The target is UPF0122 protein M2095_000922 from Erysipelotrichaceae.

Target sequence: MRKSFDDINTYLDFYEDLLTDKQREIMNEYYREDYSLAEIAENRGISRSAVSDNIKRVTKILEDYEKKLHLLKKFQVRQTLYEKLADEHANIKEIQKKLKESEIENYE

Starting nanobody, numbered sequentially along the chain: QVQLVETGGGLVQPGGSLRLSCTASGFNLDGYALRWVRQAPGKGLEWLSGISSEPGTTTYADSVKGRFTISRDNAKNTLYLQMNSLQPDDTAVYFCAAGDGEFEDSKEPPPPLEYWGQGTQVTVSS

Folding the sequences together gives this model.
């Protein structure tokens, strides 16, 4: 099953600083600036297949980081708990406990 | 089992210092390029510093250069980060990581990072 543009953009928000400059630039051009593979290839003087291979490899790297670190998953869990805090009848002590647990939880 | 474990985090006042340690078990750090990375609340990861498999080749992000010092002791299987002049913006979870690739140059951390610690919390607050 292929990752959507939104999924990869979210991985970039968390993990892009771990990429090389070239990897980050190509991923930003493709996923954030909406350049085609052909445009990226022309601008960089490389083949379209080389651009495609690079994007696939970096996508795998980002997916592997999420498998190891779970930063997107942890963020989603915390966001759900923050939304529950707005509930007039929220159990604040229980939610605080779950927020602390989410910072050290291993989702493997 | 193979793991990296960070220690030395905690609460410190602005201007203070901490020394983080990262000890490997189940494998030897010798031969690995090692890195420190942090995540501030609500933010993505920020690469901070790297050290090659050879001692003496170190790199630093501009945000920490001059304040943080990375080092390794292969005999103790341990990576260190000395953090000086800490400020509230340094509050984060700090991770160590190991990869078997060499740094390509001094500008960026090399991918991929195969081993990661669970992180240690550093809080800088007045």
């Amino acid at each position: 099953m292929r990752k959507s543009f939104d999924d990869i953009n979210t991985y970039l928000d968390f993990y892009e600083d771990l990429l090389t400059d070239k990897q980050r630039e190509i991923m930003n051009e493709y996923y954030r600036e909406d350049y085609s593979l052909a445009e990226i290839a022309e601008n960089r003087g490389i083949s379209r297949s080389a651009v495609s291979d690079n994007i696939k490899r970096v996508t795998k790297i980002l997916e592997d980081y999420e498998k190891k670190l779970h930063l997107l998953k942890k963020f989603q869990v915390r966001q759900t708990l923050y939304e529950k805090l707005a509930d007039e009848h929220a159990n604040i002590k229980e939610i605080q406990k779950k927020l602390k647990e989410s910072e050290i939880e291993n989702y493997e | 089992q193979v793991q990296l474990v960070e220690t030395g985090g905690g609460l410190v006042q602005p201007g203070g210092s901490l020394r983080l340690s990262c000890t490997a078990s189940g494998f030897n750090l010798d031969g690995y390029a090692l890195r420190w990375v942090r995540q501030a609340p609500g933010k993505g990861l920020e690469w901070l510093s790297g050290i090659s498999s050879e001692p003496g080749t170190t790199t630093y992000a501009d945000s920490v250069k001059g304040r943080f010092t990375i080092s390794r002791d292969n005999a103790k299987n341990t990576l260190y980060l000395q953090m000086n002049s800490l400020q509230p913006d340094d509050t984060a979870v700090y991770f160590c990581a190991a990869g078997d690739g060499e740094f390509e140059d001094s500008k960026e951390p090399p991918p991929p990072l195969e081993y990661w610690g669970q992180g240690t919390q550093v809080t800088v607050s007045s």

Every structure and binding verdict here comes from prediction, not measurement.

## Trial 1: Positions 34, 108 and 112

The binder's substitutions are Leu34 to Asn in CDR1, with Glu108 to Asp and Pro112 to Ile in CDR3. Leu34 has no steady contact, Glu108 rests on target Thr20, and Pro112 grazes target Tyr65. The variant's affinity is estimated to be lower than that of the start, which remains the working design. No reliable pose emerges to explain why.

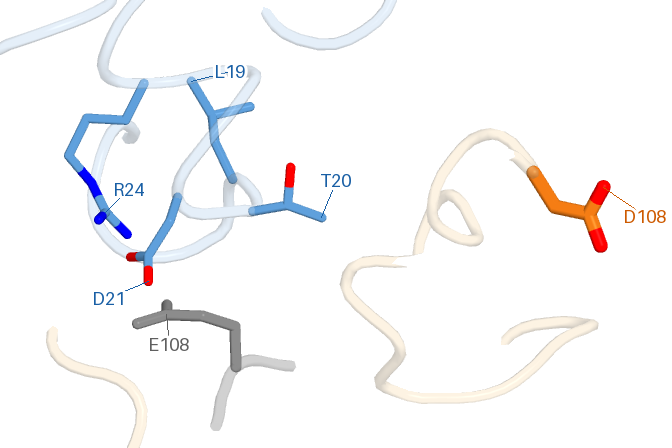
Glu108 to Asp near target Thr20 and Asp21, with the old side chain gray, the new one orange and target residues blue. Only one of the repeated predictions is pictured each time, with dashes for its possible hydrogen bonds; the text counts only contacts that most of the models share.

## Trial 2: Position 111

Pro111 to Leu replaces a CDR3 residue with no consistent target contact. This binder is predicted to stick worse than the working design. Its placement is uncertain, but the cost may lie in altered loop shape.

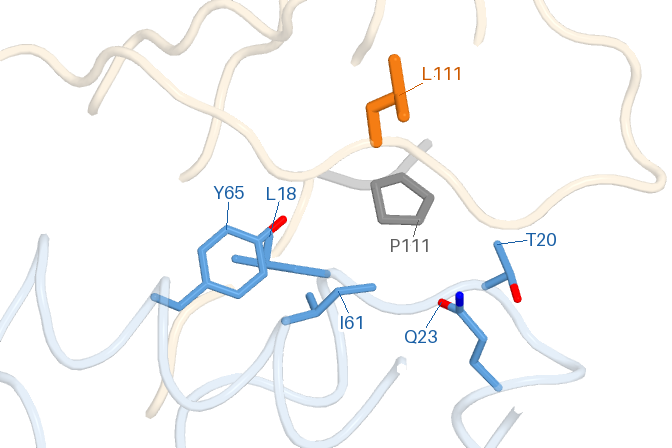
Pro111 to Leu, with target Leu18, Ile61 and Tyr65.

## Trial 3: Positions 111, 113 and 114

CDR3 takes Pro111 to Phe, Leu113 to Met and Glu114 to Tyr. Leu113 and Glu114 brush target Lys68, and Leu113 also grazes target Tyr65. The variant's modelled binding greatly underperforms the working design. There is no dependable pose, and the three effects cannot be separated.

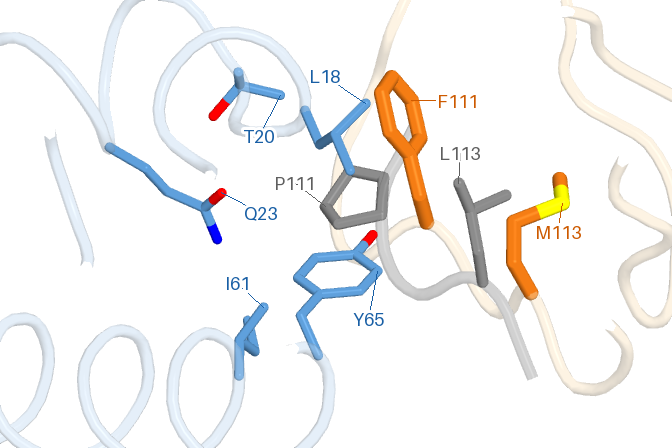
Leu113 to Met and Pro111 to Phe, with target Ile61 and Tyr65.

## Trial 4: Positions 108, 112 and 113

Glu108 to Leu, Pro112 to Gly and Leu113 to Phe replace the residue on target Thr20 and two that skim target Tyr65. The predicted binding outcome, against the working design, is a large loss. The new contacts are unresolved, leaving the cause open.

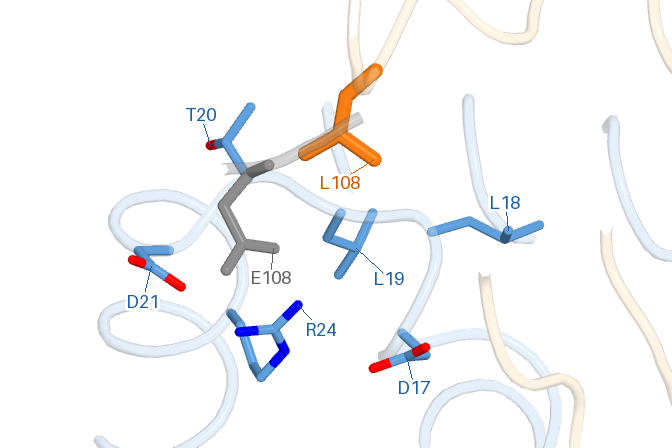
Glu108 to Leu, with target Thr20, Asp21 and Arg24.

## Trial 5: Position 108

Glu108 to His changes only the side chain lying against target Thr20. It is worth a look, because it sharply impairs predicted binding by itself. No clear pose results, though a bulky ring may fit this part of the loop poorly.

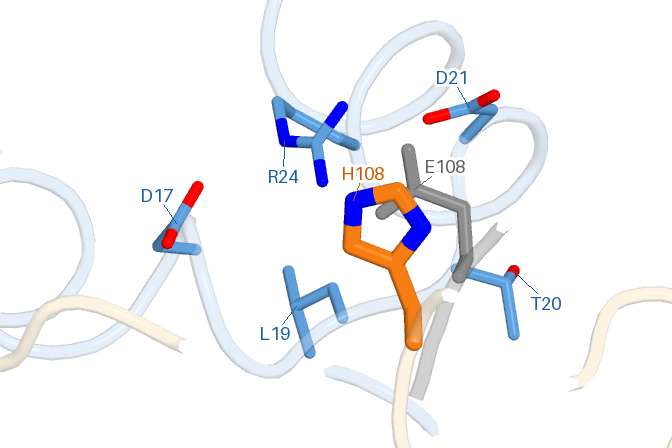
Glu108 to His, with target Thr20, Asp21 and Arg24.

## Trial 6: Positions 54, 109 and 110

Glu54 to Lys in CDR2 accompanies Pro109 to Leu and Pro110 to Gln in CDR3. Only Pro109 touches the target, lightly, at Leu18 and Thr20. Introducing these substitutions raises predicted affinity, and all three enter the working design.

Leu109 and Gln110 just reach target Thr20, Lys54 makes no steady contact, and binder Lys107 approaches the like-charged target Arg24. These contacts don't explain the gain, though removing two prolines may free the backbone.

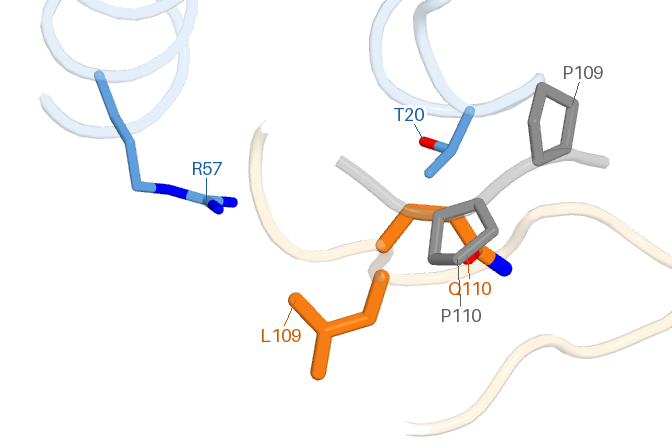
Pro109 to Leu and Pro110 to Gln, with target Thr20 and Arg57.

## Trial 7: Positions 53, 108 and 111

Ser53 to Ala in CDR2 comes with Glu108 to Gly and Pro111 to Val. Of these, only Glu108 reaches the target, now grazing Thr20 and Lys22. Affinity is estimated to be higher than that of the working design, so the set carries forward.

Gly108 makes a backbone hydrogen bond to target Lys22, Val111 brushes target Arg57, and Ala53 has no steady partner. Elsewhere, binder Glu104 settles on target Thr20, Asp105 forms a salt bridge with target Arg57, and Gln110 hydrogen-bonds to the target's Leu18 backbone. Binder Lys107 also leaves target Arg24. Glycine's flexibility may permit this rearrangement, but its contribution isn't isolated.

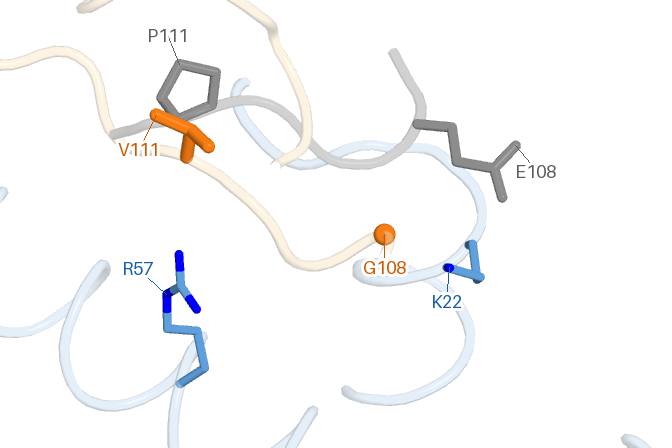
Glu108 to Gly and Pro111 to Val, with target Lys22 and Arg57.

## Trial 8: Position 110

Gln110 to Pro replaces a residue that hydrogen-bonds to the target backbone at Leu18 and Thr20 and lies against target Leu19 and Ile61. This binder is expected to stick worse than the working design.

Proline keeps a backbone hydrogen bond to target Arg57 and contacts target Gln23, Arg57, Val58 and Ile61. That packing probably cannot replace the glutamine amide's hydrogen bonds in this pose.

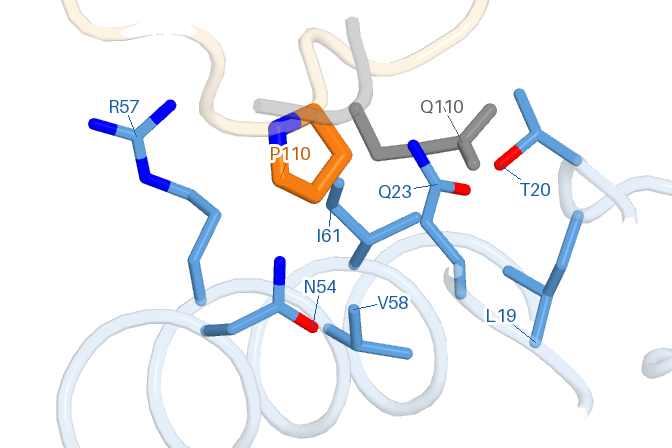
Gln110 to Pro, with target Thr20, Gln23, Arg57 and Ile61.

## Trial 9: Positions 103, 109 and 113

CDR3 takes Phe103 to Thr, Leu109 to Ile and Leu113 to Val. Phe103 sits against target Leu19 and Thr20, Leu109 against target Asn54 and Arg57, and Leu113 against target Tyr65. Computed binding falls far short of the working design, with no trustworthy pose. All three replacements are beta-branched, which might constrain the loop.

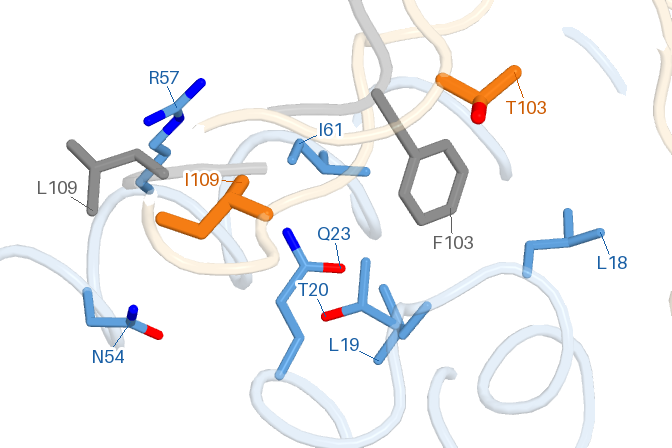
Leu109 to Ile and Phe103 to Thr, with target Leu19, Thr20, Asn54 and Arg57.

## Trial 10: Position 109

Leu109 to Gly removes the side chain resting on target Asn54 and Arg57. Compared with the working design, the predicted binding outcome is a loss.

Gly109 only skims target Thr20, and the contacts that binder Glu104, Asp105 and Gln110 gained in trial 7 disappear. Binder Lys107 pairs with target Asp17 but again nears target Arg24. Leucine likely helps hold the loop in position.

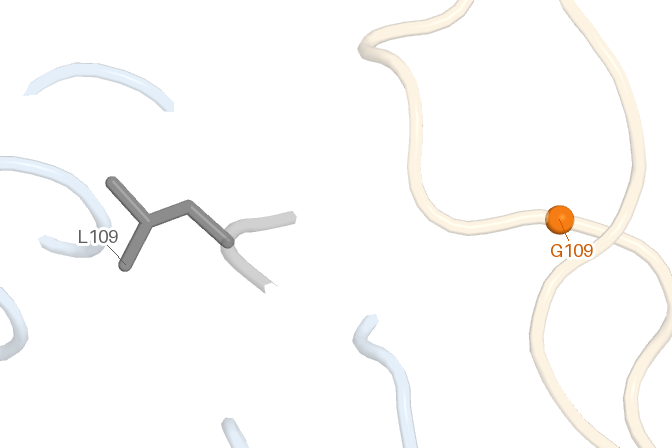
Leu109 to Gly, with no target residue near enough to draw.

## Trial 11: Position 105

Asp105 to Ser alters the CDR3 residue salt-bridged to target Arg57. It deserves a look, because it severely impairs modelled binding.

Ser105 finds no steady partner. Binder Gln110 also loses its hydrogen bonds to target Leu18 and Thr20, and Glu114 its backbone bond to target Lys68. The short, neutral serine apparently cannot support the loop arrangement that aspartate does.

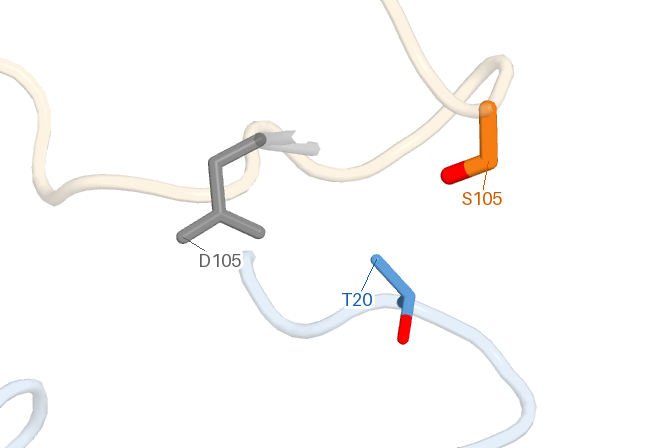
Asp105 to Ser, with target Thr20.

## Trial 12: Positions 104, 105 and 110

Glu104 to Asp, Asp105 to Tyr and Gln110 to Leu change residues that respectively touch target Thr20, pair with target Arg57 and hydrogen-bond to the target backbone. Introducing them greatly lowers predicted affinity. The pose is unresolved, but losing Asp105's charge and Gln110's amide fits the earlier single substitutions.

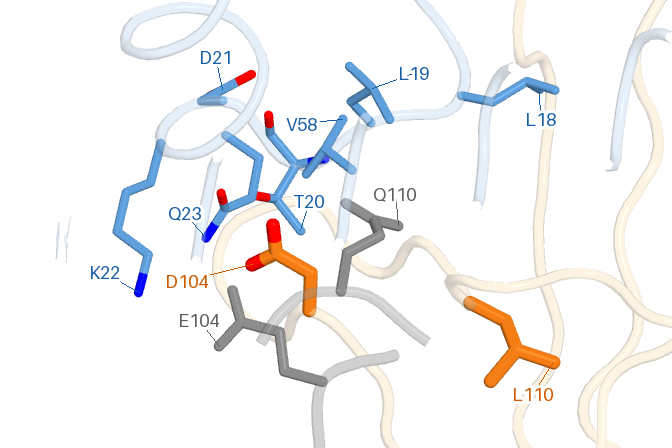
Gln110 to Leu and Glu104 to Asp, with target Leu18, Leu19 and Thr20.

## Trial 13: Positions 104, 108 and 110

Glu104 to His, Gly108 to Phe and Gln110 to Phe replace residues whose target partners include Thr20, Lys22 and Leu18, respectively. Affinity is estimated to be far below that of the working design. With no convincing pose, crowding by three new rings is only a guess.

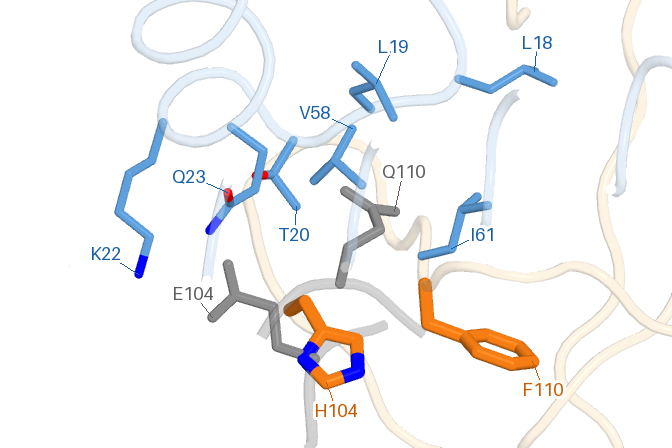
Gln110 to Phe and Glu104 to His, with target Leu18, Thr20 and Lys22.

## Trial 14: Position 113

Leu113 to Val now appears alone. The leucine lies against target Tyr65 and hydrogen-bonds to it through its own backbone. This binder is predicted to stick far worse than the working design.

It cannot be placed reliably, but leucine's shape seems to matter beyond being hydrophobic. This substitution could be enough to explain trial 9.

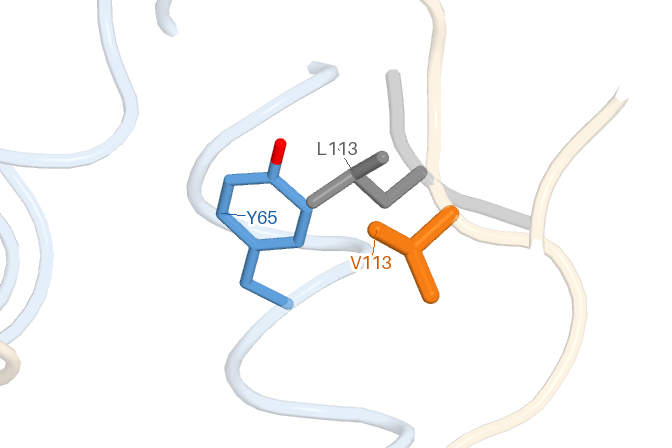
Leu113 to Val, with target Tyr65.

## Trial 15: Position 112

Pro112 to Phe changes a residue now resting on target Ile61. The variant's modelled binding outperforms the working design, so it takes over.

The pose shifts, and Phe112 lies against target Asp64, Tyr65 and Lys68. Binder Asp105 replaces Glu104 on target Thr20 and gives up its salt bridge, while Gln110 loses its bond to target Leu18. The broad ring, well suited to a tyrosine and lysine's aliphatic stem, probably outweighs those losses.

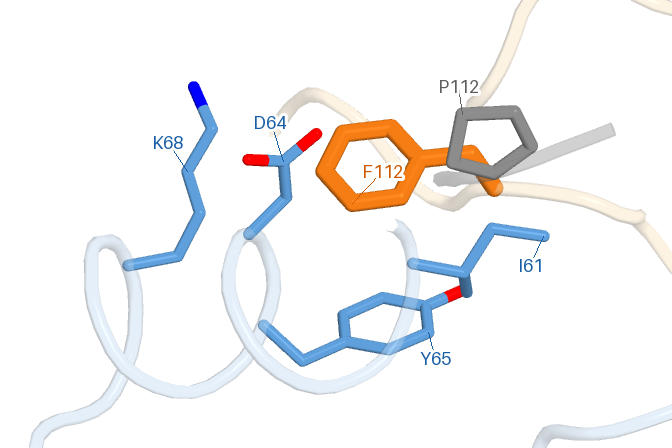
Pro112 to Phe, with target Ile61, Asp64, Tyr65 and Lys68.

## Trial 16: Positions 107, 112 and 113

Lys107 to His, Phe112 to Val and Leu113 to Tyr alter a CDR3 lysine now salt-bridged to target Asp21 and two residues on target Tyr65. The computed binding outcome, against the working design, is a large loss.

His107 touches and hydrogen-bonds to target Arg57, but Val112 has no steady contact and Tyr113 merely grazes target Tyr65 and Lys68. Binder Asp105 also leaves target Thr20. Reduced packing around target Tyr65 is a plausible cause.

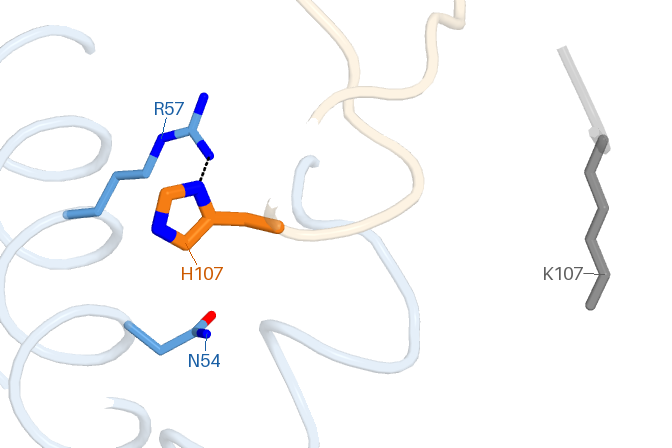
Lys107 to His, with target Asn54 and Arg57.

## What this target wants

The best design comes from trial 15 and combines Ser53 to Ala, Glu54 to Lys, Glu108 to Gly, Pro109 to Leu, Pro110 to Gln, Pro111 to Val and Pro112 to Phe. It is predicted to bind far better than the start, with moderate confidence in the interface.

Final sequence: QVQLVETGGGLVQPGGSLRLSCTASGFNLDGYALRWVRQAPGKGLEWLSGISAKPGTTTYADSVKGRFTISRDNAKNTLYLQMNSLQPDDTAVYFCAAGDGEFEDSKGLQVFLEYWGQGTQVTVSS

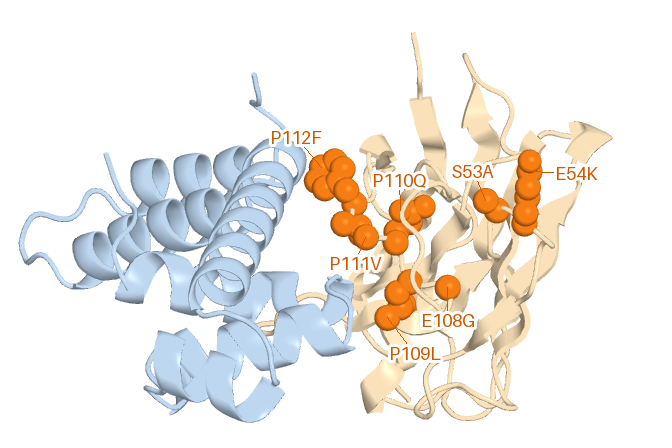
The final complex, with the target pale blue, the binder pale orange and side chains that differ from the start as orange spheres.

The predictions favor covering the target's hydrophobic helical surface at Tyr15, Leu18, Tyr65, Leu69 and Leu71. Binder framework residues Val37, Gln39, Leu45 and Trp116 do this, while the backbones of Leu45 and Trp47 hydrogen-bond to target Phe14 and Asp17, respectively. Alternatives at these positions are untested.

In CDR3, they favor an aromatic Phe112 and leucine at 113 against target Tyr65, and aspartate at 105 beside target Thr20. Binder Lys107 and Glu114 supply complementary charges for target Asp21 and Lys68. Leu109 and Gln110 beat glycine and proline, respectively, although both comparisons precede the pose shift.

The predictions argue against bulk at binder position 108, serine at 105 and valine at 113. Every variant replacing Leu113 fares far worse, though only valine is tested alone.